User: The target is the excreted virulence factor EspC (type VII ESX diderm) from Rhodococcus.

Target sequence: MADTIRADIDELLSLSKDFQGIAGRIGRIDTRSISVGAAEGFPGGAAVVEALAAVESASQRAVSLLADRAWSTSDTIDRVAADYENTDEYFAAGLAQAVPE

Starting minibinder: MDEIKEEILEEAAEVQKNILKEAYDEYVKDEDEDTQEAAESGFKSSMRKFISKIADALDIEIDYEEFDKALDNIIESFKKENQ

Folding the sequences together gives this model.
Amino acid sequence: MADTIRADIDELLSLSKDFQGIAGRIGRIDTRSISVGAAEGFPGGAAVVEALAAVESASQRAVSLLADRAWSTSDTIDRVAADYENTDEYFAAGLAQAVPE
Amino acid sequence: MDEIKEEILEEAAEVQKNILKEAYDEYVKDEDEDTQEAAESGFKSSMRKFISKIADALDIEIDYEEFDKALDNIIESFKKENQ
């Protein structure tokens, strides 16, 4: 019973690490490579250059927002795992196992 | 857990669609046909690269045939709304 609760906590902590990795990978996305490739293919007028520059700038903010989403998911998972370690249910399960015969 | 990754990818697609629509409306919709065509080509390239990078970070495989069709539909919807 305590082992089952510990296994659930360990799974949550592993999932949290997964989302931390995802957040890091998203946060390292370089939107300049997205804009540069598009601009090089379109030797058009100023409107095209301005439109693609606006897309690049907004895409960088989108990368930050999505990375923050993954970090927030990790933080939420960590909080749930901590609640299991400190809740009356976890504590009660530990006490039930510790009670002498 | 796969559901949360898919939600992040869906959010990325929606955010990028809105980014492209805003840029189209501000810089492209009133330009001539040749300029619009050039911008649309750039938008498709940008969207494909952005979503591909997000999906790679999530370890999600994209069906690029379906994605490309959805992308074409998104770009066409910009023209219909402005005609």

Advisor: Every structure and effect described here comes from a computed model of the interface, not from measurement.

User: What is the net effect on binding of D34E in the starting design?

Advisor: No net effect is predicted. The binder's Asp34, in helix 2, makes no lasting contact with the target, and neither does the slightly longer Glu34. The starting design remains the parent, the best design so far, on which the next step builds.

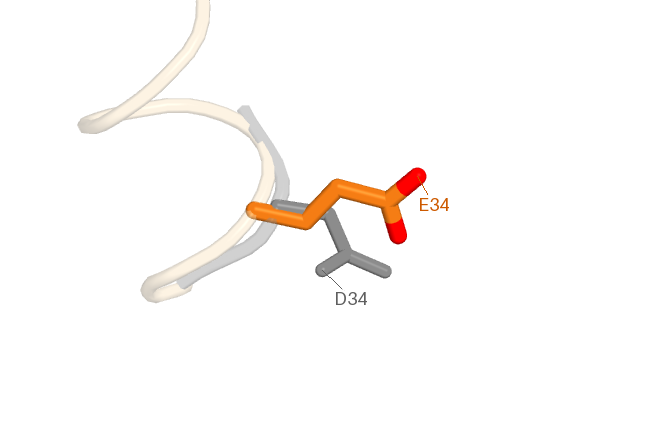
D34E, with the old side chain in gray and the new in orange; target residues, blue in these close-ups, are too distant to appear. Here and below, any dashes link polar atoms that lie close in one sampled model; only those that persist from model to model count as bonds in the text.

User: I19V/Y27E/A39R: good idea or bad idea?

Advisor: Bad idea by the prediction, with a large drop in binding. In the parent's helix 1, Ile19 rests on the target's Val55 and Ala58, and Tyr27 on its Glu50 and Ala51. Ala39, in helix 2, grazes target Val48. The variant cannot be placed reliably on the target, so its contacts are unknown. Lost hydrophobic bulk, an acid near Glu50 and a crowding arginine are all plausible causes.

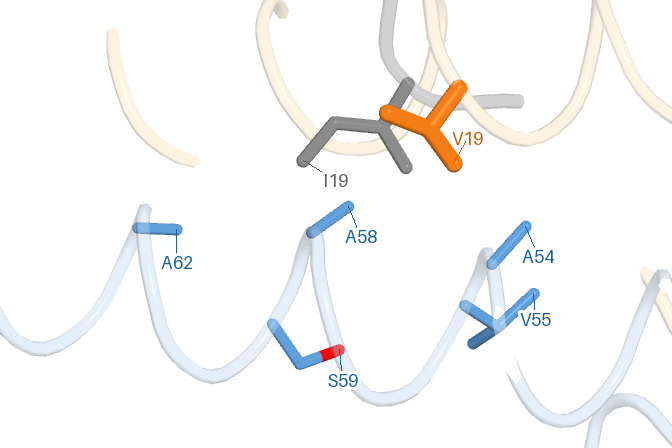
I19V beside target Ala54, Val55, Ala58, Ser59 and Ala62.

User: What's the verdict on A57S?

Advisor: Neutral, with predicted binding unchanged. Like Ala57, the binder's Ser57 lies against target Arg25 and Ile26 and keeps a backbone hydrogen bond to Arg25. The small hydroxyl seems to fit without adding anything, and the parent keeps alanine.

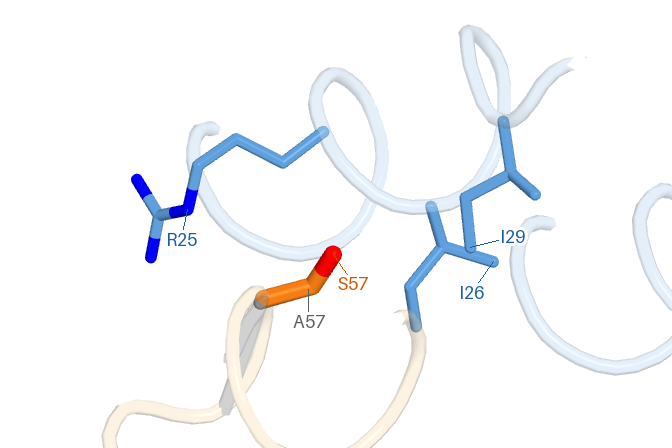
A57S with target Arg25, Ile26 and Ile29.

User: Could S46G strengthen binding?

Advisor: No, it is expected to stay level. Ser46, in the binder's helix 2, only brushes target Ile34 and Val55, and glycine just brushes Ile34. Elsewhere, binder Ile54 leaves target Leu66 and binder Asp59 loses its salt bridge to target Arg25, at no evident cost. Serine apparently contributes little here, though it stays in the parent.

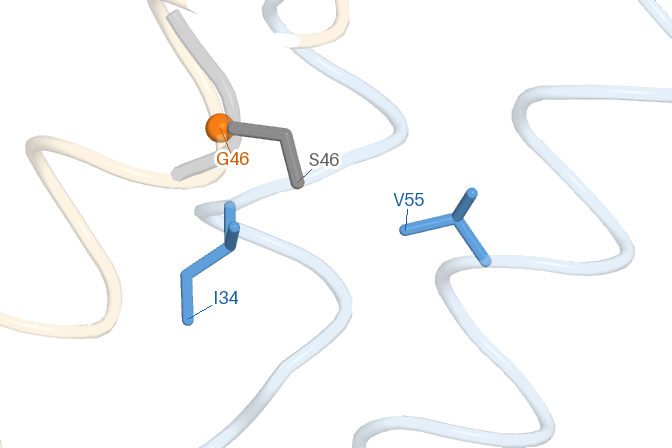
S46G near target Ile34 and Val55.

User: Is V15T tolerated without loss of affinity?

Advisor: Yes, with predicted affinity about the same. The binder's Val15, in helix 1, sits against target Ala62, while the similarly shaped but more polar threonine hardly reaches it. That small contact probably carries little weight. The change is not kept.

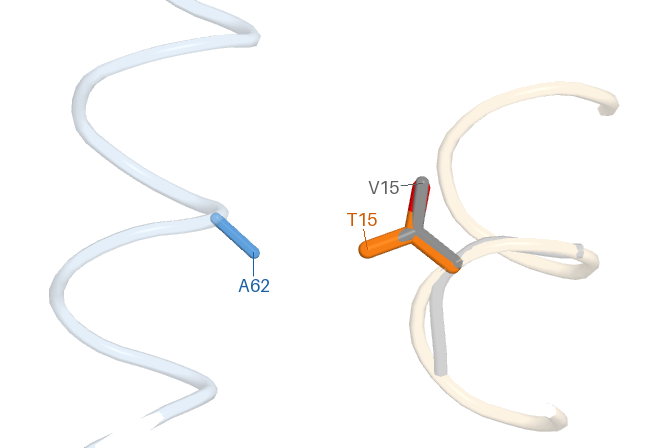
V15T opposite target Ala62.

User: Imagine a binder that differs from the parent only by I19L. How would its affinity compare?

Advisor: It is predicted to be lower. The binder's Ile19 touches both target Val55 and Ala58, but leucine reaches only Ala58, and the salt bridge from binder Asp59 to target Arg25 also goes. That bridge disappears harmlessly with S46G, so the missing Val55 contact is the likelier cause. The two side chains are the same size, which suggests that isoleucine's branching near the backbone suits this spot.

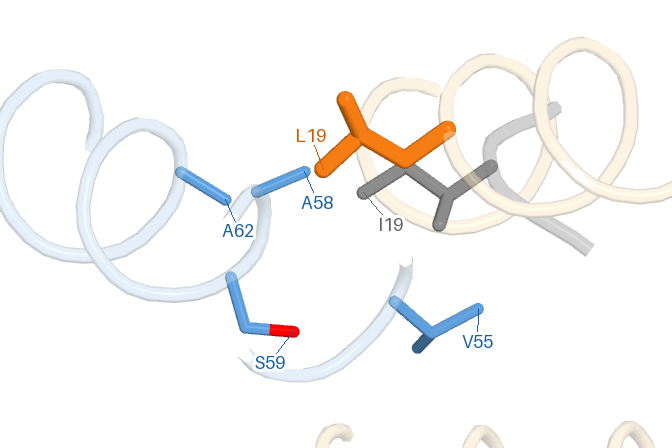
I19L with target Val55, Ala58, Ser59 and Ala62.

User: What does L20M do to binding overall?

Advisor: Essentially nothing, in the model. The binder's Leu20 also leans on target Val55, and the more flexible methionine finds no stable contact. This position seems more forgiving than its neighbour Ile19. The parent is still the starting design.

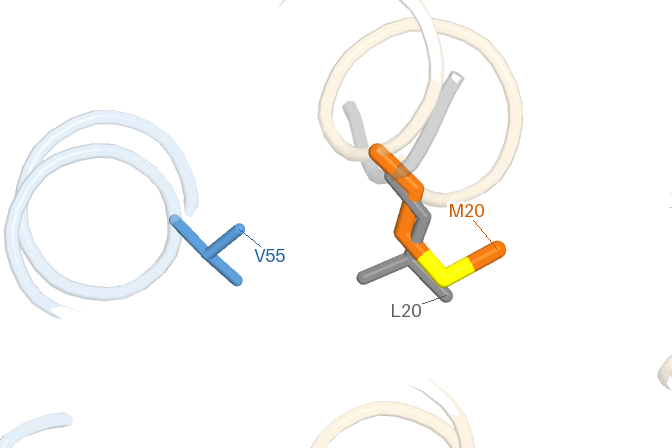
L20M near target Val55.

User: Is Y27R/S41V/G42F a good idea or a bad one?

Advisor: Neither, really, as computed binding holds steady. The binder's Arg27 keeps tyrosine's contacts with target Glu50 and Ala51 and adds a salt bridge to Glu50. Val41 gives up serine's contact with target Phe42. Where binder Gly42 only skims the surface, phenylalanine settles on target Ala39, Val48 and Leu52.

Binder Ser46 also gains a hydrogen bond to the backbone of target Ile34, but binder Val15 and Ile54 lose target Ala62 and Leu66, respectively. Gains and losses may cancel, and the set is not carried forward.

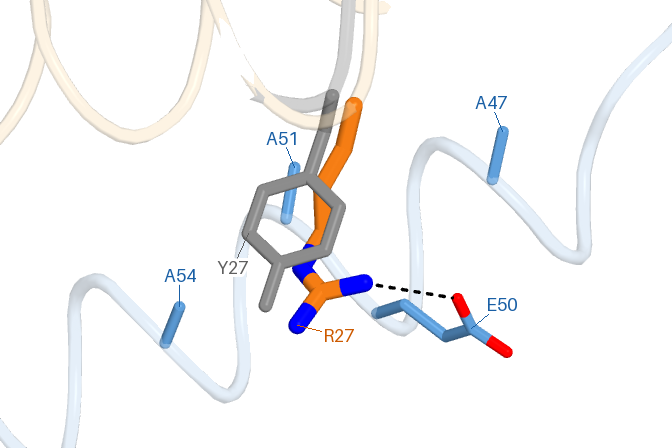
Y27R with target Ala47, Glu50, Ala51 and Ala54.

User: How does V15M/Q16A/S46Q fare?

Advisor: Favourably: predicted binding improves, and this becomes the parent. The binder's Met15 extends beyond valine's contact with target Ala62 to Leu65 and Leu66. Ala16 gives up glutamine's hydrogen bond to target Ser59. Gln46 spans a gap that serine hardly enters, lying against target Ile34, Leu52 and Val55 and hydrogen bonding to the Leu52 backbone. Binder Tyr27 also picks up target Ala54, while binder Glu11 loses Leu66.

Longer side chains reaching hydrophobic surface plausibly explain the gain, but no single change can be given the credit.

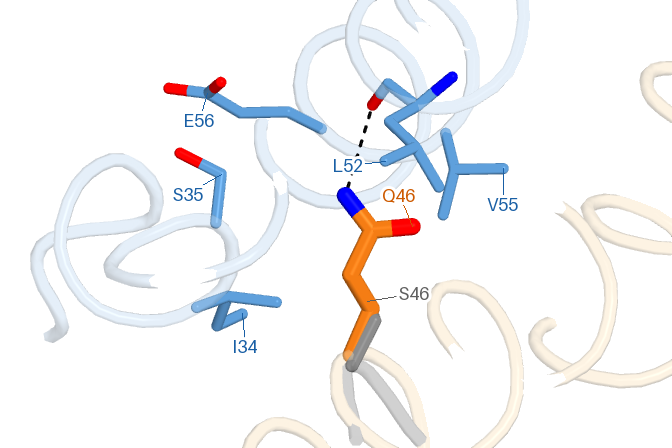
S46Q among target Ile34, Ser35, Leu52, Val55 and Glu56.

User: Could A12M/A38L/A57I boost binding?

Advisor: No, it is predicted to reduce it. Binder Met12 and Leu38 touch only what the alanines already touch, target Leu66 and Phe42, respectively. Binder Ile57 adds target Ile22 and Ile29 to its contacts but loses the backbone hydrogen bond to Arg25.

Further away, binder Lys5 leaves target Ile22, binder Phe50 leaves Ser59, and binder Glu7 loses its salt bridge to Arg69. Extra bulk where alanine already fits may push the helices out of position.

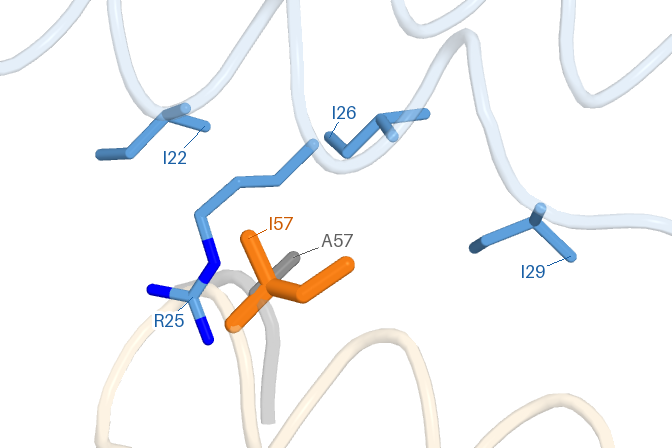
A57I with target Ile22, Arg25, Ile26 and Ile29.

User: Can the binder take F67L without losing affinity?

Advisor: Yes, and predicted affinity even improves. Position 67 is in the binder's helix 3, and neither phenylalanine nor leucine makes steady contact with the target, so its contacts don't explain the gain. An effect on how the binder's own helices fit together is possible. F67L joins V15M/Q16A/S46Q in the parent.

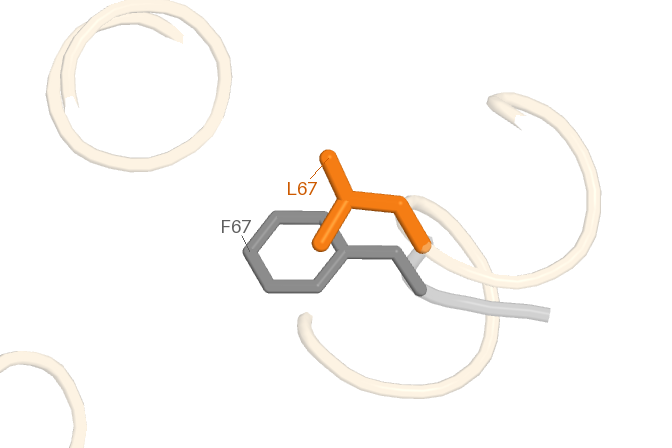
F67L, with no target residue near enough to show.

User: How would an L20V/Q46A/A70I variant compare with that parent?

Advisor: Its modelled affinity is lower. In this parent, Gln46 contacts target Ile34, Leu52 and Val55 and hydrogen bonds to Ser35 and the Leu52 backbone. Alanine loses those bonds and only grazes the surface. Binder Val20 scarcely reaches target Val55, and position 70, in helix 3, stays off the interface.

Binder Lys49 also loses a hydrogen bond to the backbone of target Val36. New contacts from binder Ala23 to target Ala51 and binder Phe50 to target Leu66 don't compensate. Shortening Gln46 is a likely cause, though it is not isolated.

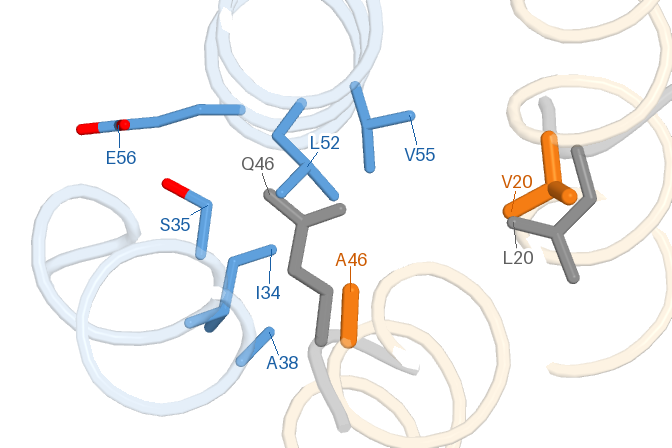
Q46A and L20V with target Ile34, Ser35, Ala38, Leu52, Val55 and Glu56.

User: What is the net effect of K49E?

Advisor: A net loss in predicted binding. The binder's Lys49, in helix 2, lies along target Ile34 and hydrogen bonds to the backbone of Val36, in a target loop. Glutamate keeps the Ile34 contact but cannot donate a hydrogen bond to a backbone carbonyl, which probably explains the loss. Binder Ala38 also shifts from target Phe42 to Pro43, and binder Phe50 leaves target Ser59. Lysine stays.

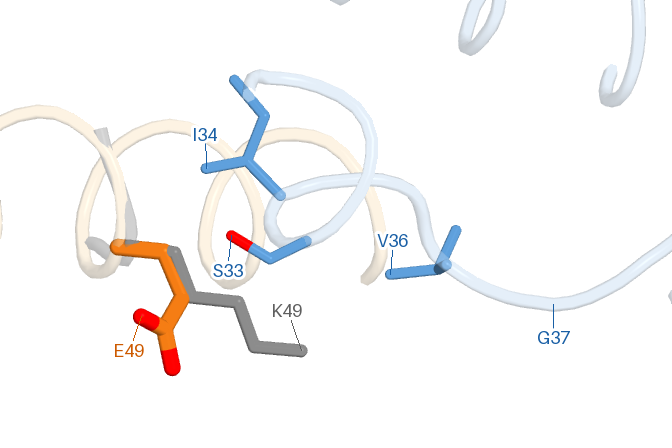
K49E beside target Ser33, Ile34, Val36 and Gly37.

User: V28R/A39G/G42S: good or bad for binding?

Advisor: Bad, as predicted binding drops. The binder's Arg28 loses valine's light touch on target Ala51, while Gly39 and Ser42 remain marginal contacts near target Val48 and Leu52.

The clearer differences are nearby. Binder Tyr27 moves from target Glu50 and Ala54 toward Val48, binder Glu31 leaves target Ala47, and binder Glu26 comes close to the like-charged Glu50. The end of helix 1 seems to sit less well, though which change moves it is unclear.

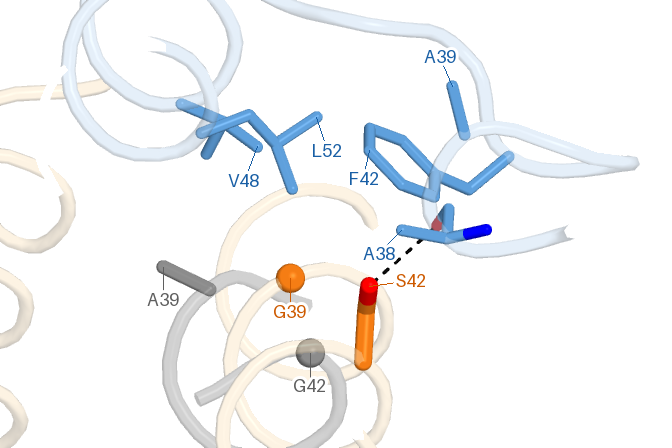
G42S and A39G with target Ala38, Ala39, Phe42, Val48 and Leu52.

User: And the verdict on Q46F?

Advisor: Neutral, according to the prediction. Phenylalanine gives up glutamine's hydrogen bonds but covers target Ile34, Ser35, Val55, Glu56 and Ser59. Binder Phe50 trades target Ala62 for Thr31, binder Ser45 leaves target Ala38, and binder Lys49 loses its bond to Val36. Broad aromatic contact seems able to stand in for the polar interactions, so filling this space may matter more than how it is filled. The parent keeps Gln46.

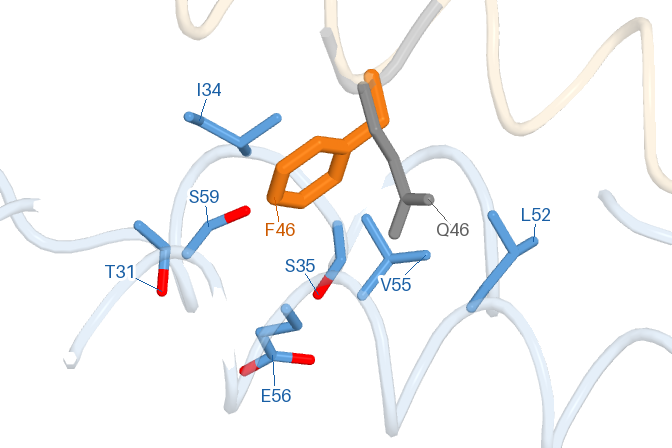
Q46F with target Thr31, Ile34, Ser35, Leu52, Val55, Glu56 and Ser59.

User: Might E11D/Y27R/M47R tighten binding?

Advisor: No, the model has it weakening. The binder's Asp11 retains glutamate's salt bridge to target Arg69. Arg27 again forms a salt bridge with target Glu50, but lacks the Ala54 contact that tyrosine makes in this parent. Arg47 loses methionine's light contacts with target Ile34, Val55 and Ser59.

Y27R also appears in an earlier neutral set, so suspicion leans toward the charge at position 47, beside hydrophobic surface. The parents differ, however, so that is tentative.

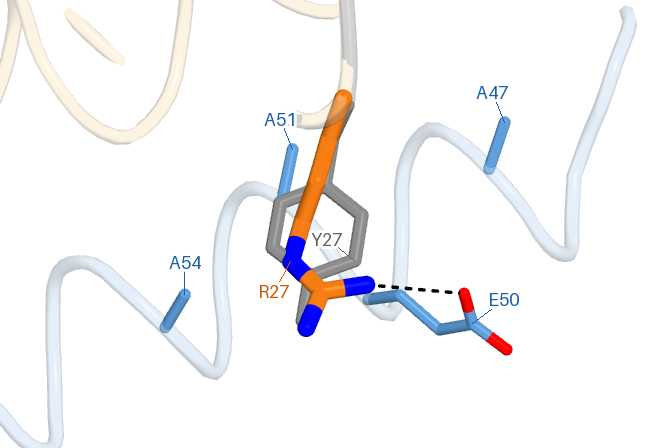
Y27R near target Ala47, Glu50, Ala51 and Ala54.

User: Is E7L/V28A/M47D tolerated?

Advisor: No, a large loss of affinity is predicted. The binder's Leu7 cannot make glutamate's salt bridge to target Arg69, Ala28 no longer reaches target Ala51, and Asp47 has none of methionine's contacts. Binder Ile8, Glu31 and Ser45 lose target Arg69, Ala47 and Ala38, respectively, although binder Phe50 gains Leu66.

The broken salt bridge and another charge at position 47, which may disturb the binder's own packing, are both plausible causes.

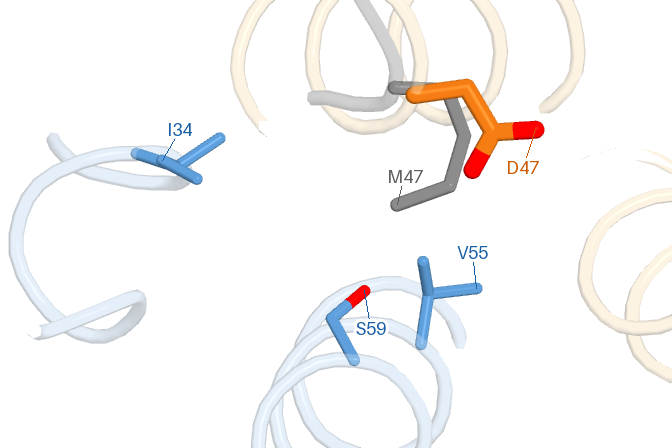
M47D near target Ile34, Val55 and Ser59.

User: Suppose the parent carries E31K/A39L/A57L. How does its affinity compare?

Advisor: It is predicted to be far lower. In the loop after the binder's helix 1, Lys31 keeps only a trace of glutamate's contact with target Ala47. Binder Leu39 presses on target Val48, which alanine only grazes. Binder Leu57 adds target Ile29 but loses the backbone hydrogen bond to Arg25.

As in the set containing A57I, binder Lys5 leaves target Ile22 and binder Phe50 leaves Ser59. Binder Ser45 also loses target Ala38, while binder Ala38 and Phe50 gain target Pro43 and Leu66. The repeated pattern suggests crowding at position 57, though neither bulky residue is tested alone.

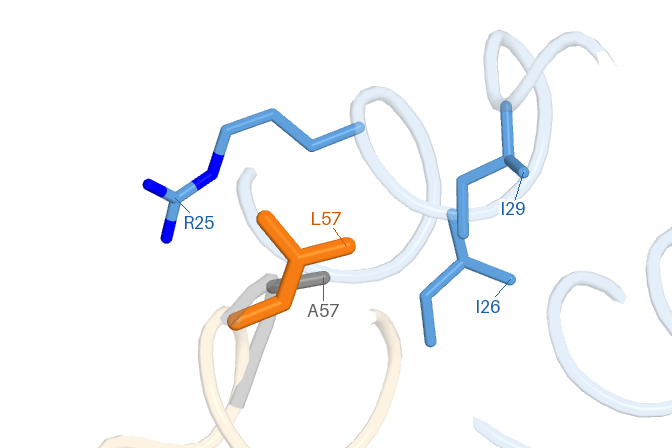
A57L with target Arg25, Ile26 and Ile29.

User: Which design comes out best, and what does this target want from a binder?

Advisor: The best is V15M/Q16A/S46Q/F67L, with a confidently modelled interface and better predicted binding than the start.

Final sequence: MDEIKEEILEEAAEMAKNILKEAYDEYVKDEDEDTQEAAESGFKSQMRKFISKIADALDIEIDYEELDKALDNIIESFKKENQ

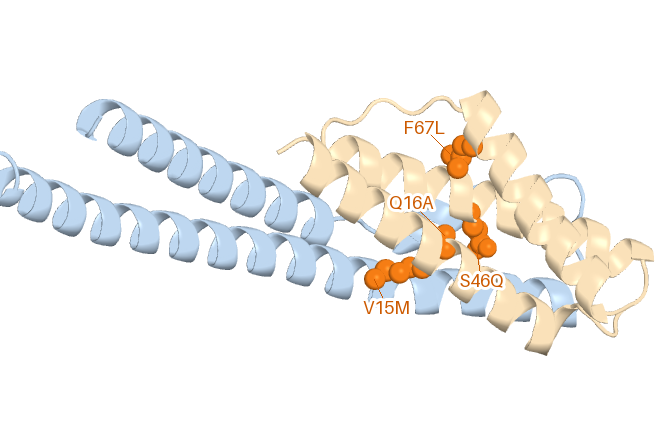
The final complex, with the target pale blue, the binder pale orange and the side chains that differ from the start as orange spheres.

The predictions favor a mostly hydrophobic face on the binder's helices 1 and 2. Ile4 and Ile8 cover target Phe19, Met15 reaches Ala62, Leu65 and Leu66, Ile19 and Phe43 meet Val55, and Ile54 lies on Ile26 and Ile29. Of these, Ile19 shows that shape matters, since even leucine falls short.

They also favor a large side chain, glutamine or phenylalanine, at binder position 46 against target Ile34 and Val55, and a small one, alanine or serine, at 57 beside target Arg25. Lysine at 49 suits the target's loop backbone, acidic residues at 7 and 11 pair with its Arg69, and tyrosine at 27 covers its Glu50, Ala51 and Ala54. Away from the interface, leucine is preferred to phenylalanine at 67.

The clearest changes to avoid are I19L and K49E, each predicted to weaken binding on its own. On the less certain evidence of combined changes, the predictions also disfavor bulk at 57, charge at 47, shortening Gln46 and removing the acid at 7.